Q: The target is a DUF309 domain-containing protein from Nautiliaceae.

Target sequence: MNEFEKYKQYIINGQYFEAHEVLEEVWQELRKTDDEIQWAYKGLINAAVAMELKKRKRKEEVYKMVWGNFEKYRKFYELSEEIKKTAEFAEKYKPF

Starting antibody Fv: VH: EVQLVESGGGLVQPGGSLRLSCVASGFRFKYARMNWVRQAPGKGLEWLSYINSDSNKIYYADSVKGRFTISRDNAKNSMYLQMNSLRAEDTAVYYCVRQLKIPVGDGTYNILKSWGQGTLVTVSS VL: DIVMTQSPLSLPVTPGEPASISCRSSQSLIKDGYNYLDWYLQKPGQSPQLLIYLASTRFSGVPDRFSGSGSGTDFTLKISRVEAEDVGVYYCMQNYGLPTFGQGTRLEIK

Co-folded model of the target and the binder:
Amino acid sequence: MNEFEKYKQYIINGQYFEAHEVLEEVWQELRKTDDEIQWAYKGLINAAVAMELKKRKRKEEVYKMVWGNFEKYRKFYELSEEIKKTAEFAEKYKPF
Amino acid sequence: EVQLVESGGGLVQPGGSLRLSCVASGFRFKYARMNWVRQAPGKGLEWLSYINSDSNKIYYADSVKGRFTISRDNAKNSMYLQMNSLRAEDTAVYYCVRQLKIPVGDGTYNILKSWGQGTLVTVSS
Amino acid sequence: DIVMTQSPLSLPVTPGEPASISCRSSQSLIKDGYNYLDWYLQKPGQSPQLLIYLASTRFSGVPDRFSGSGSGTDFTLKISRVEAEDVGVYYCMQNYGLPTFGQGTRLEIK
Repeated sequence: MNEFEKYKQYIINGQYFEAHEVLEEVWQELRKTDDEIQWAYKGLINAAVAMELKKRKRKEEVYKMVWGNFEKYRKFYELSEEIKKTAEFAEKYKPF
Repeated sequence: EVQLVESGGGLVQPGGSLRLSCVASGFRFKYARMNWVRQAPGKGLEWLSYINSDSNKIYYADSVKGRFTISRDNAKNSMYLQMNSLRAEDTAVYYCVRQLKIPVGDGTYNILKSWGQGTLVTVSS
Repeated sequence: DIVMTQSPLSLPVTPGEPASISCRSSQSLIKDGYNYLDWYLQKPGQSPQLLIYLASTRFSGVPDRFSGSGSGTDFTLKISRVEAEDVGVYYCMQNYGLPTFGQGTRLEIK
């Protein structure tokens, strides 16, 4: 099961911290390069972090701001159908 | 380190066919958008073709439309250019080029970032 | 197709002196407030490399002696003080539609 399938499964289970971790591991290597997919990973990571912040009962303005970073990288989700569908999935879990 | 290695160039007669390959490494090829660009000897650059990651957006320059076909095999990290009905004016060095999307303000921009070493195609009697 | 026209086609320069290359497009390259014009350098025996994108933005690692300017249909690349390593052929490319390149400007040390 690839990292995007794991991400979605963790989100379904309410394990938003684990969802961010699975992509974070790959993103840490991608950020050392010029690979454009790094921005899609960063956006999806921020979506999971926003979900986790709400789960931890942080202030709404905090997780709204973090979700703003998911929105910032929206043009990068078009890099593939797999990533586009993953972002559409994450949208369903918008924490506000 | 990004690497693009073209192969398949050579000497071919007018009307003939040739298939170029480009093998990629150092990035996630299956998400990359790729291009072919050529340069005739002693001449300038000419963009030829584009293919997106899923092969559902493909564009050609008018000079090669109908004769050249771009394709890719993401499992092999490879892109191809099938060249049919070759003409003398197709004589050139052919470059495999990785397109890169970068953030610019609130939007994005596409650049031709990484270029292979090129492979020479000579169309001559 | 959008036609890109460069001048001069040959540019001999003395090291330390400025150089200026002109590029004109057959139509405006403005989209969403940006000029979709990029500059490439092809050094002898090498593949092209990006210098400037969106008319005036230096790509990462490009020395600040390179600058781009212009808008709409008329664009200029300037080198404030030419160095020996700047030798090569400079291409403008429009990125408004399907890419097309200018004919190139060969910069040589005289």

A: All structures and binding effects discussed here are computed predictions, not measurements.

Q: With each chain numbered sequentially, H: and L: marking the antibody's heavy and light chains, and target residues unprefixed, what does H:K101D in CDR-H3 do?

A: It is predicted to weaken binding. H:K101 rests against F76 and hydrogen-bonds to E36 through its own backbone. The mutant cannot be placed reliably, but a short, negative aspartate probably covers the aromatic ring poorly and is unwelcome near acidic E36. The starting antibody remains the working design.

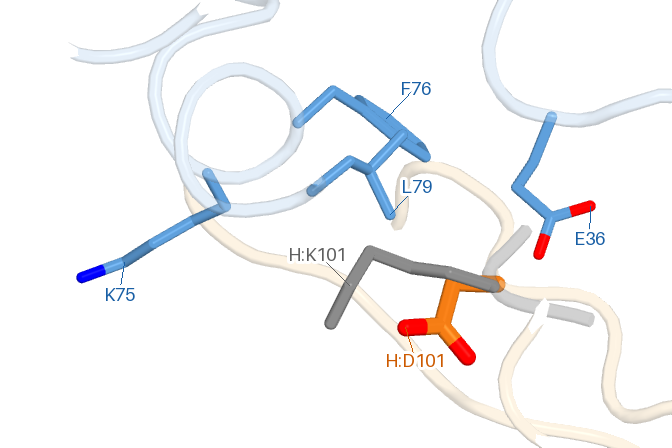
H:K101D is shown near E36, K75, F76 and L79, with the old side chain gray, the new one orange and target residues blue. In every panel, a dashed line is a polar contact in that particular model; the text counts only contacts that most of the models share.

Q: What about H:L100K together with H:K101R?

A: The pair is computed to be unfavorable and is dropped. H:L100 lies against D34 and E36, next to the contact between H:K101 and F76. Extra positive charge might seem to suit those acids, yet no dependable binding geometry emerges, and neither edit can be blamed separately.

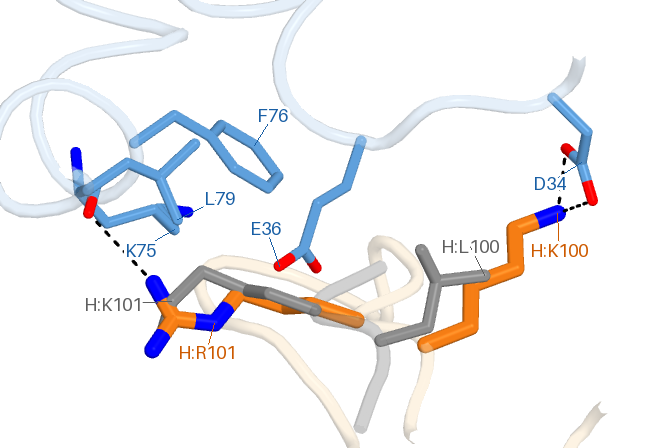
H:L100K and H:K101R appear with D34, E36, K75, F76 and L79.

Q: How does H:R28L in CDR-H1 fare?

A: It is predicted to destabilize the complex, so arginine stays. H:R28 forms a salt bridge with E3, a hydrogen bond to Y41 and a backbone hydrogen bond to D35. Leucine's position is uncertain, but its side chain can supply neither charge nor hydrogen bonds, which plausibly explains the loss.

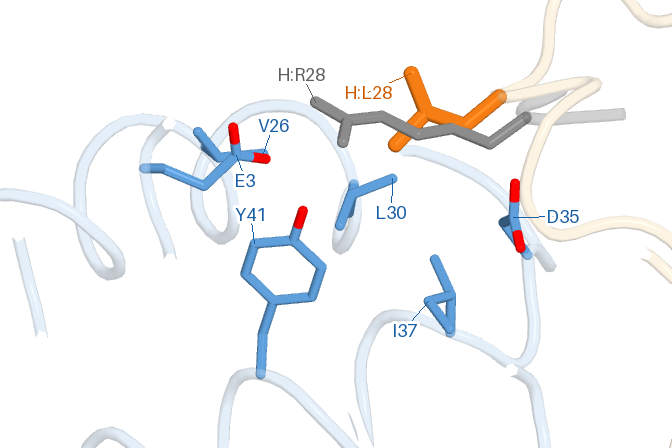
H:R28L is shown among E3, V26, L30, D35, I37 and Y41.

Q: And H:F27R in CDR-H1 combined with H:L100Y?

A: Predicted binding is essentially unchanged, and neither edit is kept. Position H:27 trades a glancing contact with D35 for one with E29, while H:Y100 packs against E36 but not D34. Nearby, H:R98 switches its salt bridge from D34 to D35, H:K101 gains contact with L79, and H:R28 loses its hydrogen bonds to D35 and Y41. The gains and losses may roughly cancel.

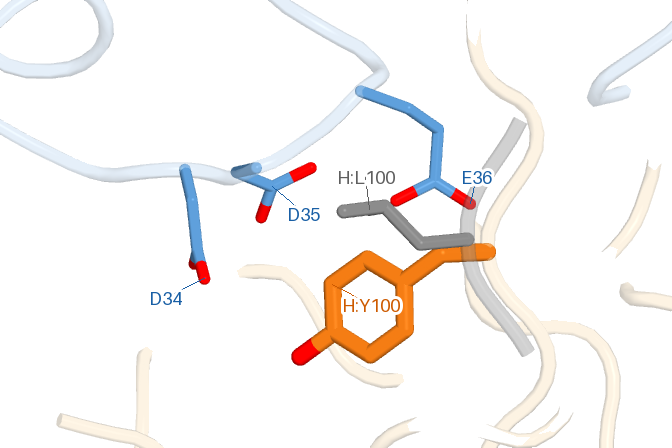
H:L100Y appears beside D34, D35 and E36.

Q: What happens with H:D54K in CDR-H2 plus H:K113N in CDR-H3?

A: Together they are predicted to weaken binding, leaving the working design as it is. H:D54 hydrogen-bonds to the backbone of E81, despite lying near that residue's negative charge, and H:K113 forms a salt bridge with D34. Reversing the charge at H:54 could ease repulsion, but sacrificing the hydrogen bond and salt bridge may cost more. Without a trustworthy model of this complex, that remains an inference.

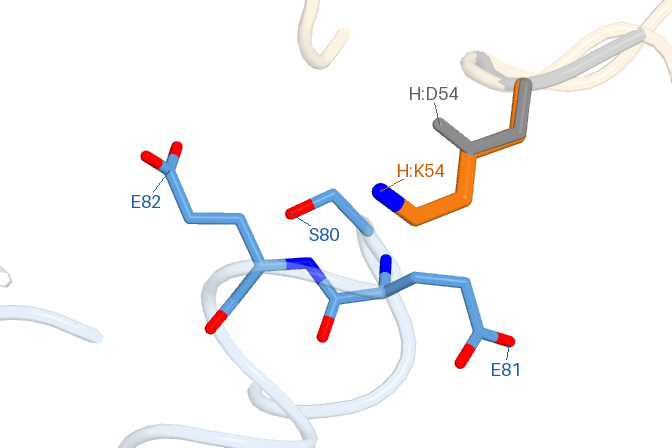
H:D54K is overlaid on the working design's pose, near S80, E81 and E82.

Q: What does H:K101L do?

A: This edit is predicted to stabilize the complex and enters the working design. Leucine preserves the backbone hydrogen bond to E36 and the contact with F76, and adds packing against K75. A medium-sized hydrophobic side chain seems to suit the aromatic ring and the hydrocarbon stem of K75 better than a charged one does.

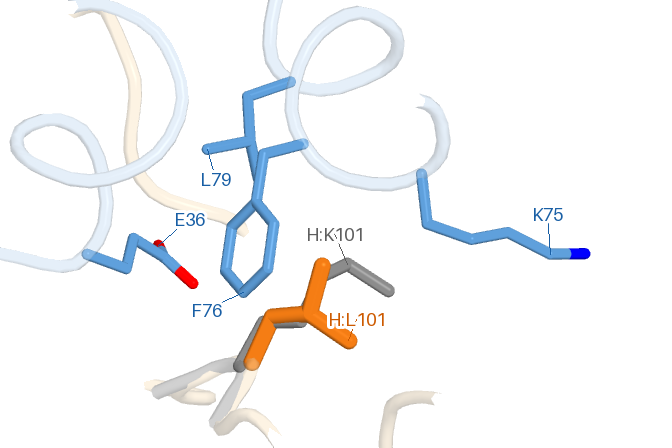
H:K101L is shown with E36, K75, F76 and L79.

Q: On that background, what about H:S53N in CDR-H2?

A: It is computed to be strongly unfavorable, so serine is retained. H:S53 hydrogen-bonds to the backbone of L79, whereas the mutant has no well-defined bound arrangement. Asparagine can also form hydrogen bonds, but its larger amide may not fit so close to the target's main chain.

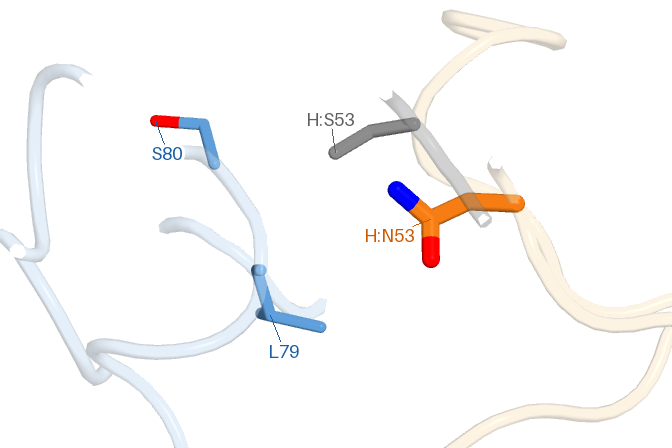
H:S53N appears next to L79 and S80.

Q: And H:D54E, one position along?

A: Binding is predicted to weaken sharply, and the edit is discarded. H:D54 packs against E81 and hydrogen-bonds to its backbone. Glutamate's contacts are unresolved, but because the charge is the same, length is the likely problem: an extra methylene could misalign the hydrogen bond or bring the two acids closer.

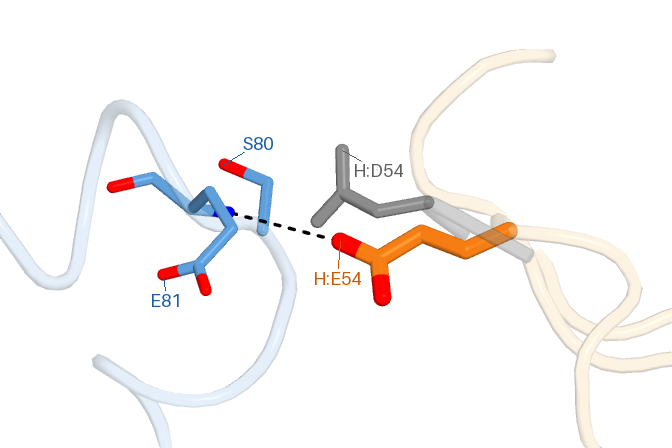
H:D54E is shown beside S80 and E81.

Q: How about H:A32P in CDR-H1 with H:R98G in CDR-H3?

A: This mutant is predicted to destabilize the complex greatly and is set aside. H:A32 only grazes E36, while H:R98 forms a salt bridge with D34. Glycine removes that charged side chain, and proline could distort CDR-H1. Either might contribute, and there is no reliable structure to distinguish them.

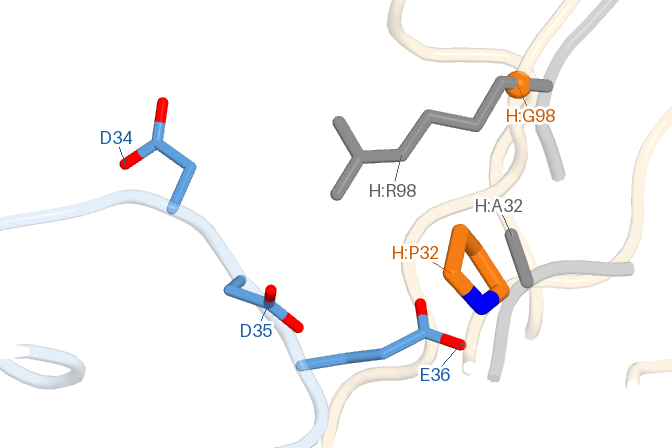
H:A32P and H:R98G appear with D34, D35 and E36.

Q: What is the effect of H:P103K in CDR-H3?

A: It is predicted to strengthen binding substantially, and joins H:K101L in the working design. Proline packs against W39 and F76, whereas lysine keeps only F76. Elsewhere, H:R28 gains packing against I37 and H:N56 loses a hydrogen bond to E81. These contacts do not explain so large a gain, though releasing proline's backbone constraint might let the loop settle better.

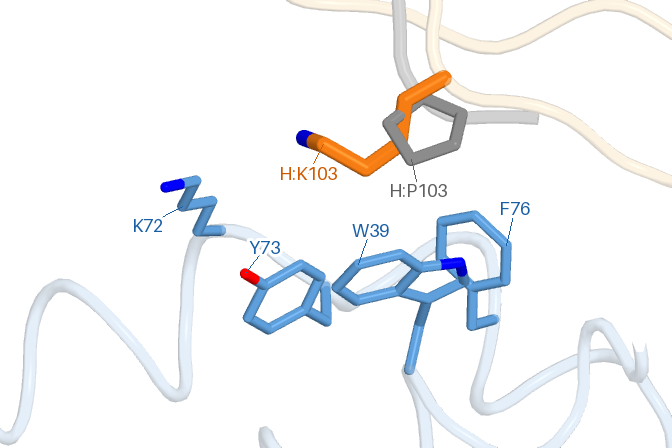
H:P103K is shown with W39, K72, Y73 and F76.

Q: What about H:K30R in CDR-H1?

A: The edit is computed to be about neutral and is not adopted. Lysine brushes E82, and arginine brushes S80 instead. Neither engages the target much, which probably explains why exchanging these positive side chains matters little.

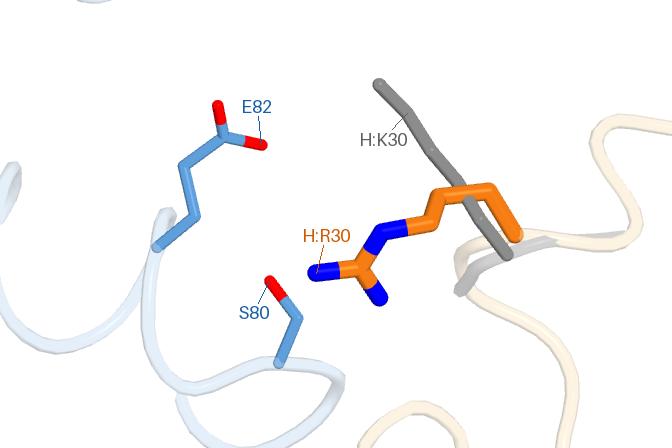
H:K30R appears near S80 and E82.

Q: How does H:R98L fare?

A: It is computed to be highly unfavorable, so H:R98 stays. Leucine cannot reproduce the salt bridge to D34, and the mutant's placement is uncertain. This single edit isolates the arginine's importance, suggesting that hydrophobic bulk cannot replace positive charge beside this acidic stretch.

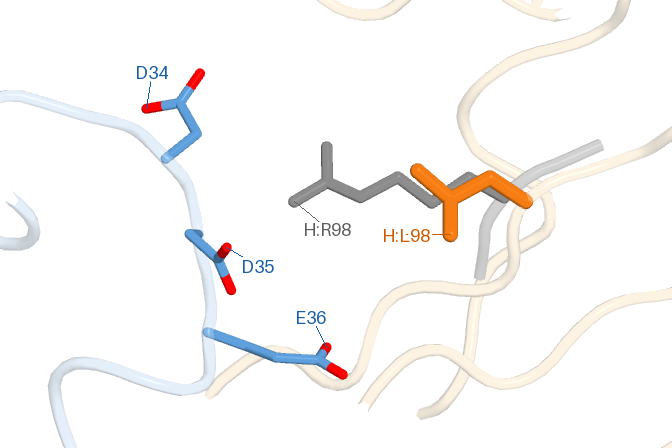
H:R98L is shown beside D34, D35 and E36.

Q: And H:Y31N in CDR-H1 together with H:K103D?

A: The combination is predicted to weaken binding severely and is not carried forward. H:Y31 packs against I37, S80 and I83 and hydrogen-bonds to E82, while H:K103 rests on F76. The new contacts cannot be assigned with confidence. Both replacements are shorter and polar, so lost packing is plausible, but their individual shares are unknown.

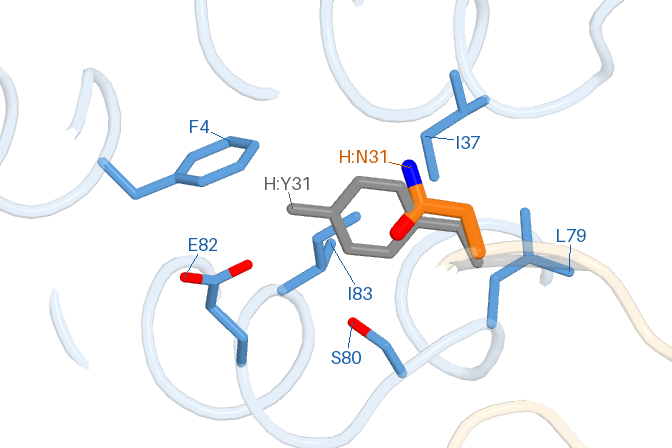
H:Y31N is overlaid on the working design's pose, among F4, I37, L79, S80, E82 and I83.

Q: What does H:L101W do?

A: It is predicted to destabilize the complex markedly, so leucine remains. In the current working design, H:L101 packs against F76 and makes its backbone hydrogen bond to E36. Tryptophan keeps both and also reaches K75 and L79, so the contacts alone do not explain the result. Accommodating its bulky ring may introduce strain.

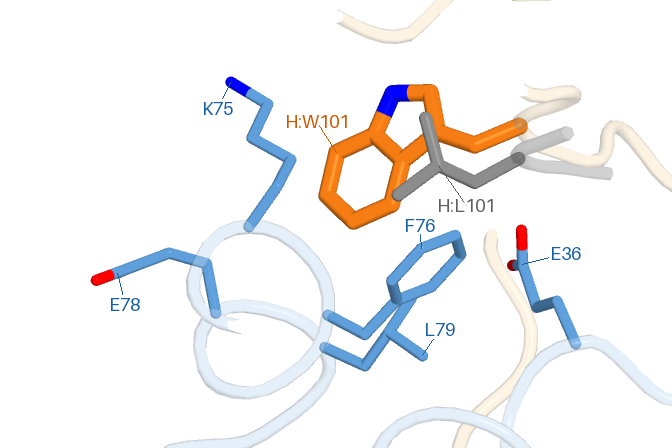
H:L101W appears with E36, K75, F76, E78 and L79.

Q: What about H:L100Q with H:K113R?

A: The pair is computed to be favorable, and both edits enter the working design. Glutamine retains leucine's packing against E36 and adds a hydrogen bond to the backbone of D34, while arginine preserves the salt bridge to D34. In addition, H:R98 gains a salt bridge with E36, H:F27 now packs against D35, and H:L101 reaches L79. A neutral hydrogen-bonding side chain may suit this polar surface, although the benefit cannot be assigned to either edit alone.

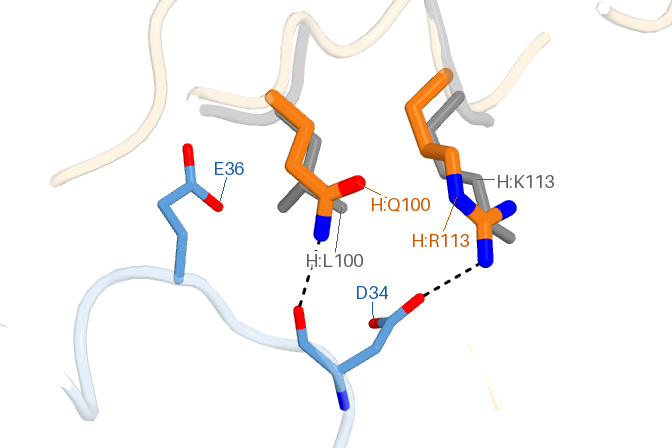
H:L100Q and H:K113R are shown with D34 and E36.

Q: Which design is best overall?

A: The working design carrying H:L100Q, H:K101L, H:P103K and H:K113R. It is predicted to bind far more strongly than the starting antibody, and its interface is modelled with confidence.

Its sequence: VH: EVQLVESGGGLVQPGGSLRLSCVASGFRFKYARMNWVRQAPGKGLEWLSYINSDSNKIYYADSVKGRFTISRDNAKNSMYLQMNSLRAEDTAVYYCVRQQLIKVGDGTYNILRSWGQGTLVTVSS VL: DIVMTQSPLSLPVTPGEPASISCRSSQSLIKDGYNYLDWYLQKPGQSPQLLIYLASTRFSGVPDRFSGSGSGTDFTLKISRVEAEDVGVYYCMQNYGLPTFGQGTRLEIK

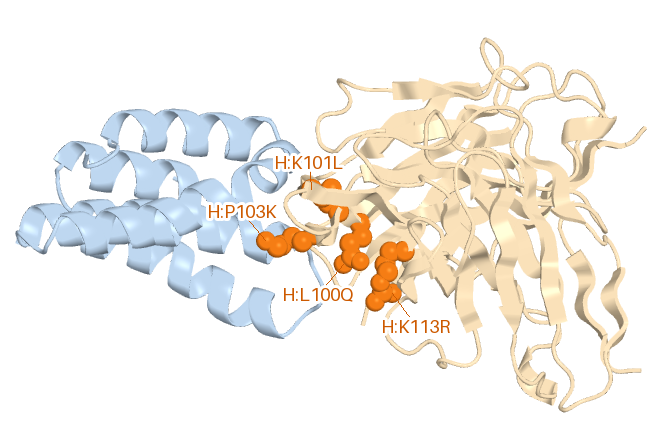
The whole final complex is shown with the target pale blue, the antibody pale orange and side chains that differ from the start as orange spheres.

Q: What does this target want from a binder?

A: The predictions favor heavy-chain loops that combine positive charge with well-fitted packing. The acidic stretch from D34 to E36 takes salt bridges from H:R98 and H:R113, the latter favored in combination with neutral, hydrogen-bonding H:Q100. H:R28 supplies another positive anchor at E3 and hydrogen-bonds to Y41.

The surface around K75, F76 and L79 favors a medium-sized hydrophobic residue at H:101, and lysine over proline at H:103, though the reason for that second preference is unclear. Aromatic H:Y31 covers I37 and I83 and looks worth preserving, although no mutant changes it alone. The backbones of L79 and E81 favor short hydrogen-bonding partners, H:S53 and H:D54.

The predictions argue against replacing H:R28 or H:R98 with leucine, placing charge or a bulky ring at H:101, and lengthening the side chains at H:53 or H:54, even through edits that look chemically conservative.